# Side-chain swaps in a minibinder for RuvA

The target is Holliday junction branch migration complex subunit RuvA, from Alphaproteobacteria: MIAQLSGRLVSADLTNLILDVQGVGYLIHATGRTLAQIGQPGDMVTLVTELLVREDSLTLYGFKDTAEQAAFRMLQTVQGVGAKAALSILTTLPADELSQAILAGDKAMVSRADGIGPKLAQRIINELAHKLPASLNTGPAPFDLASAGGLEGCG

The starting design is a 74-residue minibinder: SKLVVIDAKDLLAFYRAFREELRKEGLDAEELFAQGDSREAKRALERVLKKNKLDYPVDGVFPVFREIARALRQ

In silico complex, binder last:
């Protein structure tokens, strides 16, 4: 599935941006890292996007690249990690650093993210440590989450 | 001229109402928006927007409705 939006950046703050897609403004949630790199109002921007569909809402998330999106999806496979928590983690740790922390069992690194306590950090590590190779090679997730040489040496 | 901002709650409700309007015409929104040729889907969207007096530009709504339709087909 290809999921991206292109448009003119209207504004960005600490947690979301508004993208003008041919006269329709979309509120897009993103990591703080992506928001810092998104550009200036008036710039044409293309974001990799994810739609989360719930019973009473549909929320649009935007990512700078497919690695960030893959990490966002992977994090939400963990019980107790929703979209807000996943964005918090990726604001604190880029996708490659998150992968390194998971492979190293570094609970303290993962718990640096706001709203992530020691129990949830340990669950994230436990559940994702064996999924990283699969996430690199399968599904809609891009392979460059911890892929192109980033896993070498982690064993 | 005026930017129309769609809130997340309104977006889902809007898509579902659109799907229901198409269903009354015997059309499946997820199938229609998954097609490579977007002309029929855009015409259907324009028709439904006009019928419901919604002031959203078709070309601004279409890309997101296509992504919603693709997500719901899976």
């Amino acid at each position: 599935m290809i999921a991206q939006l292109s448009g003119r950046l209207v504004s960005a703050d600490l947690t979301n941006l508004i993208l003008d897609v041919q006269g329709v403004g979309y509120l897009i949630h993103a990591t703080g890292r992506t928001l810092a790199q998104i550009g200036q109002p008036g710039d044409m921007v293309t974001l990799v996007t994810e739609l989360l569909v719930r019973e009473d809402s549909l929320t649009l998330y935007g990512f700078k690249d497919t690695a960030e999106q893959a990490a966002f999806r992977m994090l939400q496979t963990v019980q107790g990690v929703g979209a807000k928590a996943a964005l918090s983690i990726l604001t604190t740790l880029p996708a490659d650093e998150l992968s390194q922390a998971i492979l190293a069992g570094d609970k303290a690194m993962v718990s640096r993210a706001d709203g992530i306590g020691p129990k949830l950090a340990q669950r994230i590590i436990n559940e994702l440590a064996h999924k990283l190779p699969a996430s690199l090679n399968t599904g809609p997730a891009p392979f460059d989450l911890a892929s192109a040489g980033g896993l070498e040496g982690c064993g | 001229s005026k930017l129309v901002v769609i809130d997340a709650k309104d977006l889902l409700a809007f898509y579902r109402a659109f799907r229901e309007e198409l269903r009354k015409e015997g059309l499946d929104a997820e199938e229609l928006f998954a097609q490579g040729d977007s002309r029929e889907a855009k015409r259907a969207l324009e028709r439904v927007l006009k019928k419901n007096k919604l002031d959203y530009p078709v070309d601004g709504v279409f890309p997101v409705f296509r992504e919603i339709a693709r997500a719901l087909r899976q």

The site consists of several target strands and their connecting loops. The binder's N-terminal segment runs along target G23 to G25, helix 1 meets target E55 to L58, and helix 4 lies across target L5, Y26, L51 and V53. All structures and outcomes here are computed, not measured.

## Helix 1 and its surroundings

Trial 1 swaps A to S at position 8 and V to G at 61. The variant is predicted to associate about as readily as the starting design, though its pose is uncertain. Binder A8 only grazes target L58, as V61 does target V24 and Y26, so there may be little to lose. Neither swap is kept.

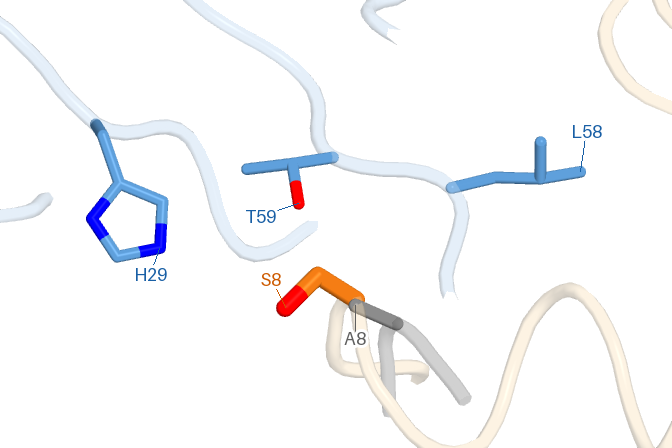
A to S at position 8 near target H29, L58 and T59, with old side chains gray, new ones orange and target residues blue. In every panel, a dashed line is a polar contact in that particular model; the discussion ignores those that don't recur across predictions.

Trial 2 swaps K to Q at position 9, R to L at 16 and P to E at 63. Predicted association is disfavored, with no reliable pose. Binder K9 and P63 barely reach the target, but R16 hydrogen-bonds to the backbone of target E55, which a leucine side chain cannot do.

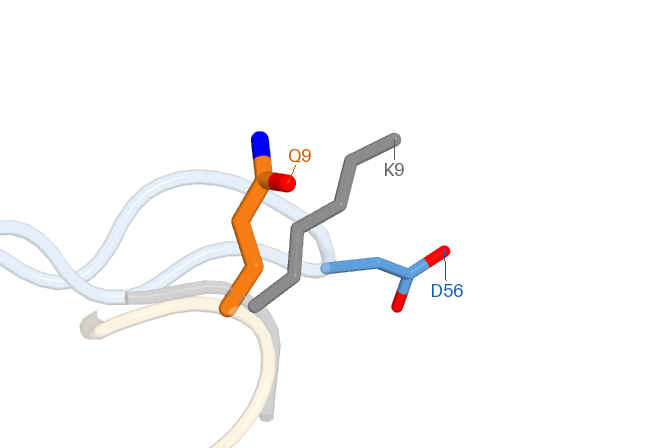
K to Q at position 9 near target D56.

Trial 3 swaps K to R at position 24 and L to I at 27. Recognition is expected to continue about unaltered. Neither binder position makes steady contact, before or after. Elsewhere, binder L12 gains target V53, while V5 and I6 lose contacts with target G25. The starting design stays.

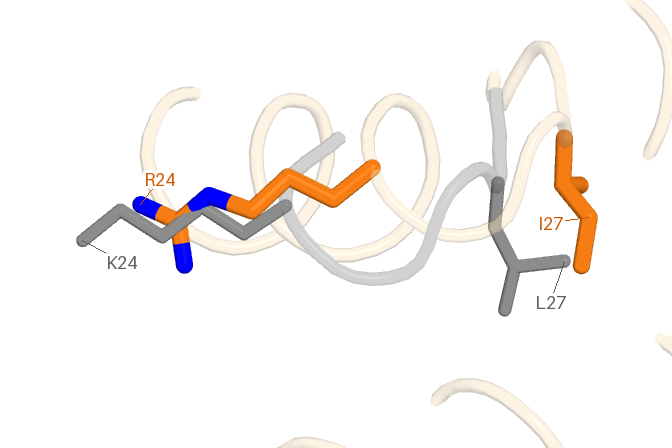
K to R at position 24 and L to I at 27, with no target residue close enough to draw.

## The target's strand faces

Trial 4 swaps G to W at position 60 and Q to V at 74. Predicted affinity decreases, and the pose is unresolved. Binder Q74 has no steady partner, whereas G60 hydrogen-bonds through its backbone to target Y26. Tryptophan may crowd that close approach.

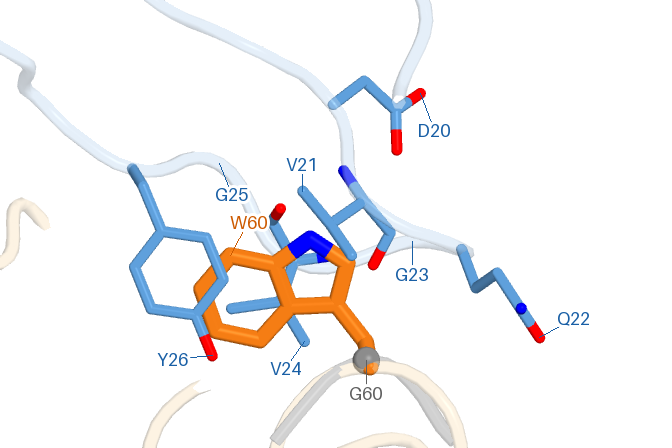
G to W at position 60, laid onto the earlier pose, near target D20 to Y26.

Trial 5 swaps L to M at position 3 and E to P at 67. This variant is modelled to associate less readily, in a doubtful pose. Binder L3 nestles among target V10, D20 and G23 to G25, and E67 rests on target A3 and L51. Methionine may fit differently, and proline could distort helix 4.

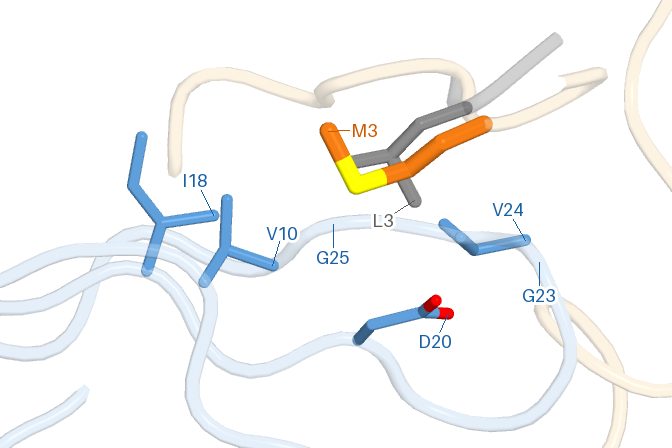
L to M at position 3 near target V10, I18, D20 and V24.

Trial 6 swaps V to T at position 61 and E to D at 67. Computed association is disfavored, and placement is uncertain. Threonine adds polarity near target V24 and Y26, while aspartate keeps the charge but shortens the chain available to cover target A3 and L51. Either could hurt.

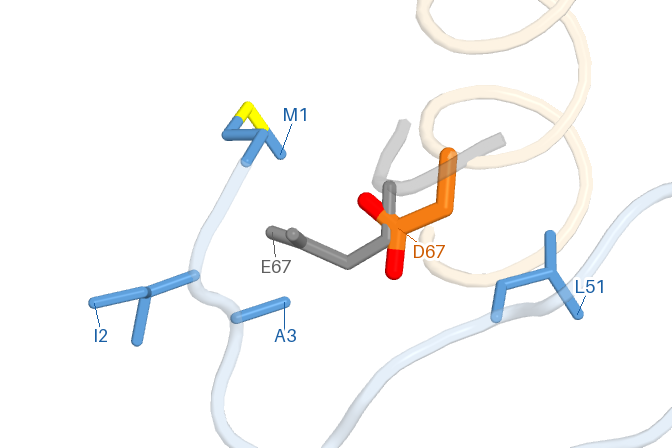
E to D at position 67 near target M1, I2, A3 and L51.

Trial 7 swaps L to F at position 3, A to L at 8 and V to W at 64. Recognition is expected to deteriorate, with no dependable pose. All three add bulk, possibly too much where binder L3 already meets target V24 and binder V64 sits against target L5 and Y26.

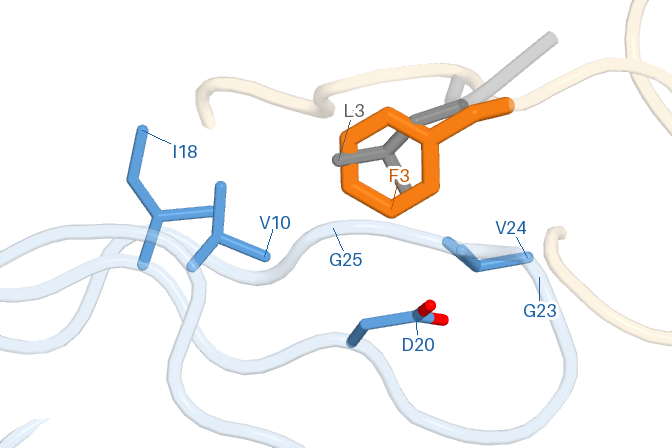
L to F at position 3 near target V10, I18 and V24.

Trial 8 swaps L to N at position 3, A to Y at 8 and L to M at 11. Modelled affinity falls, again without a settled pose. Polar asparagine plausibly suits target V10 and V24 less than leucine does, but the other swaps both alter side chains beside target L58.

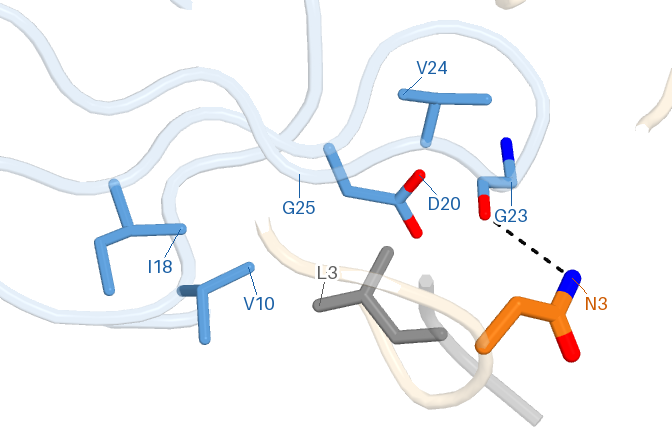
L to N at position 3 near target V10, D20 and V24.

## The loop around target D56 and its flanking strands

Trial 9 swaps V to Y at position 4, L to V at 12 and V to Y at 61. The variant is predicted to associate less readily, and its pose is unclear. Binder V4 bonds to target G23 and G25 through its backbone, which tyrosine could also do. Valine may fall short of target D56 to L58, where binder L12 rests, and tyrosine at 61 needs extra room.

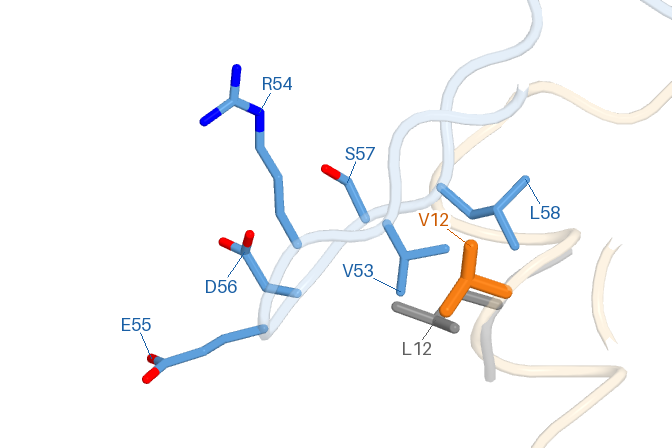
L to V at position 12, laid onto the earlier pose, near target V53 to L58.

Trial 10 swaps R to Y at position 16 and L to I at 72. Predicted association is on par with the starting design, though the pose is unreliable. Isoleucine preserves the hydrophobic character that binder L72 presents to target V53. Arginine at 16 appears replaceable, which cautions against blaming its loss for trial 2. Neither swap is kept.

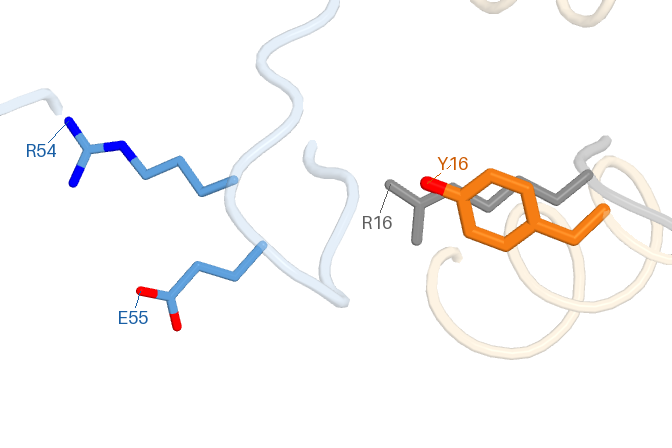
R to Y at position 16 near target R54 and E55.

Trial 11 swaps I to V at position 6, A to M at 8 and P to R at 63. Recognition is expected to worsen, with placement uncertain. Valine trims the side chain covering target V24, while larger residues arrive where the binder only brushed target L58 and L5. Their effects cannot be separated.

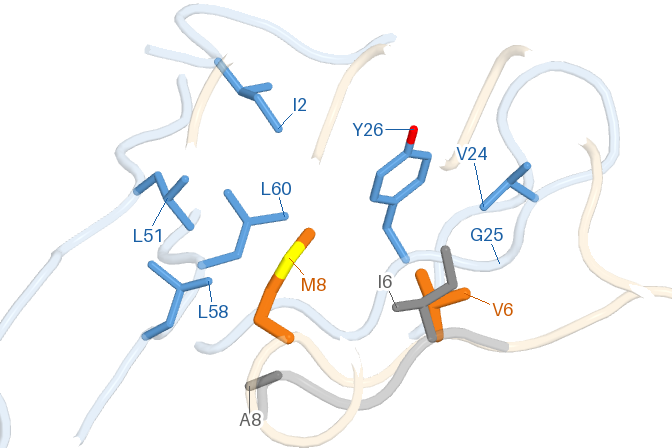
I to V at position 6 and A to M at 8 near target V24, Y26 and L58.

## Helix 4 and the N-terminal segment

Trial 12 swaps E to M at position 67 and A to K at 71. Predicted affinity increases greatly. Binder M67 keeps target A3 and trades L51 for L5 and T49. Binder K71 reaches target L51 and V53, where alanine made no steady contact. Uncharged methionine and lysine's long hydrocarbon stem probably suit this largely nonpolar face, though neither is tested alone.

Elsewhere, binder V5 gains target I18, and binder A8 gains a backbone hydrogen bond to target L58 and packing against T59. Binder V4 loses its bond to target G23. This becomes the best design so far.

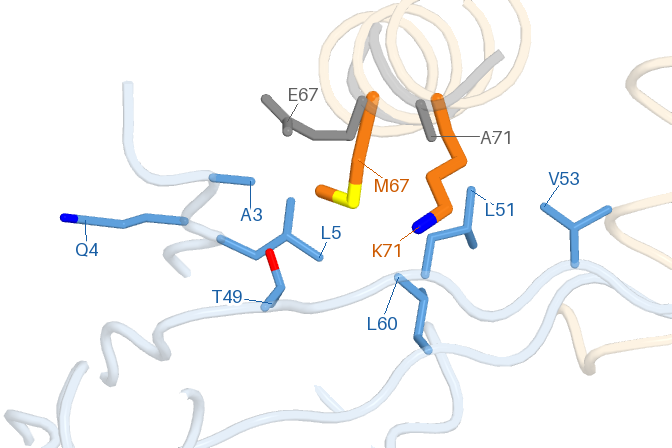
E to M at position 67 and A to K at 71 near target A3, L5, T49, L51 and V53.

Trial 13 swaps I to K at position 6, V to M at 61 and M to Y at 67. The variant is modelled to associate less readily than the best design so far. Binder K6 lacks isoleucine's packing on target V24 and its backbone bonds to G25 and L27, while position 61 remains marginal. Binder Y67 leaves target A3, L5 and T49 for M1 and I2, hydrogen-bonding to M1's backbone. Binder L72 gains target L58, but V5 and R16 lose contacts, so the gains seem insufficient.

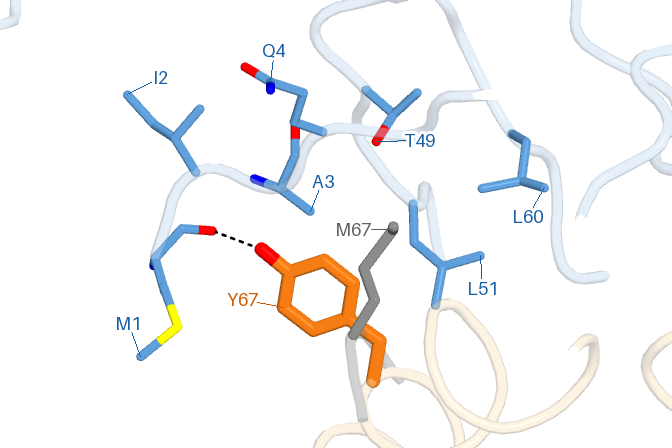
M to Y at position 67 near target M1, I2, A3 and T49.

Trial 14 swaps I to V at position 6 and P to F at 63. Predicted association is strongly disfavored, with no trustworthy pose. Valine may cover target V24 less well, and phenylalanine may crowd target L5 and V21, which proline just brushes. Trial 11 also changed both positions, so neither can be singled out.

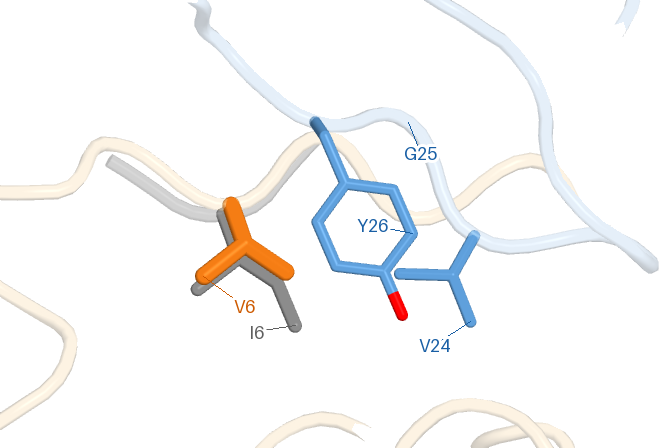
I to V at position 6 near target V24, G25 and Y26.

Trial 15 swaps V to R at position 4, D to E at 10 and S to F at 38. Recognition is expected to improve. Binder R4 retains the backbone bond to target G25, positions 10 and 38 still make no steady contact, and M67 loses target L5. These contacts do not explain the gain. All three swaps join the best design so far.

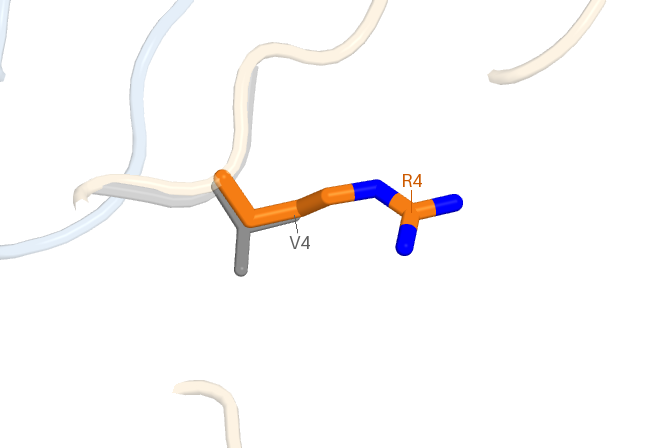
V to R at position 4, with no target residue close enough to draw.

Trial 16 swaps R to V at position 4 and L to A at 72. Computed affinity drops sharply. Binder V4 regains the bond to target G23, but A72 no longer reaches target V53. Despite some new packing elsewhere, binder V5 loses target I18, and I6 loses target Y26 and L27. Since valine at 4 served in trial 12, shortening position 72 is the likelier cause, though it is not isolated.

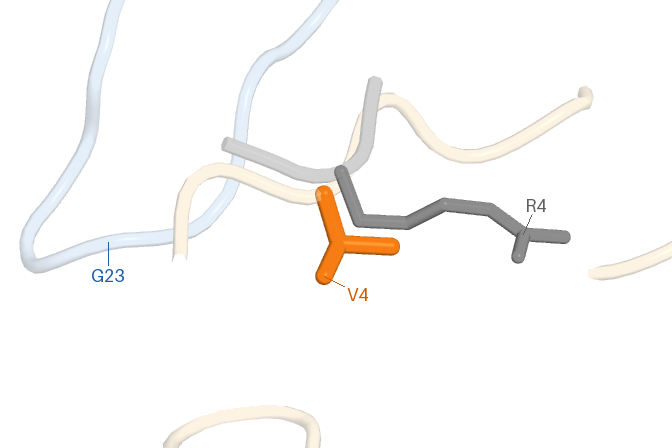
R to V at position 4 near target G23.

## What this target wants

The best design overall comes from trial 15 and includes the swaps of trial 12. It has a confidently modelled interface and is predicted to bind far better than the start: SKLRVIDAKELLAFYRAFREELRKEGLDAEELFAQGDFREAKRALERVLKKNKLDYPVDGVFPVFRMIARKLRQ

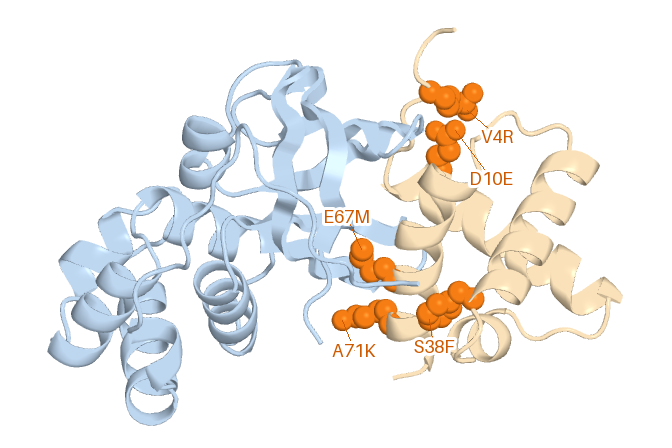
The final complex, with the target pale blue, the binder pale orange and side chains that differ from the start as orange spheres.

The predictions favor an N-terminal segment whose backbone, at binder positions 4 and 6, pairs with target G25 and L27. Aliphatic binder L3, V5 and I6 cover target I18, V24 and Y26 alongside. In helix 1, binder A8 bonds to the backbone of target L58, while L11 and L12 pack against that residue. Binder R16 bonds to target E55 but may be replaceable.

In helix 4, the predictions favor glycine at 60 beside target Y26, hydrophobic residues at 64, 68 and 72, and long, flexible side chains at 67 and 71. Together these cover target A3, L5, T49, L51, V53 and L58.

They discourage replacing binder L3 or I6, adding bulk at 60, 63 or 64, placing proline, aspartate or tyrosine at 67, and cutting position 72 back to alanine. Each warning comes from combined swaps, often with uncertain poses, so treat it as provisional.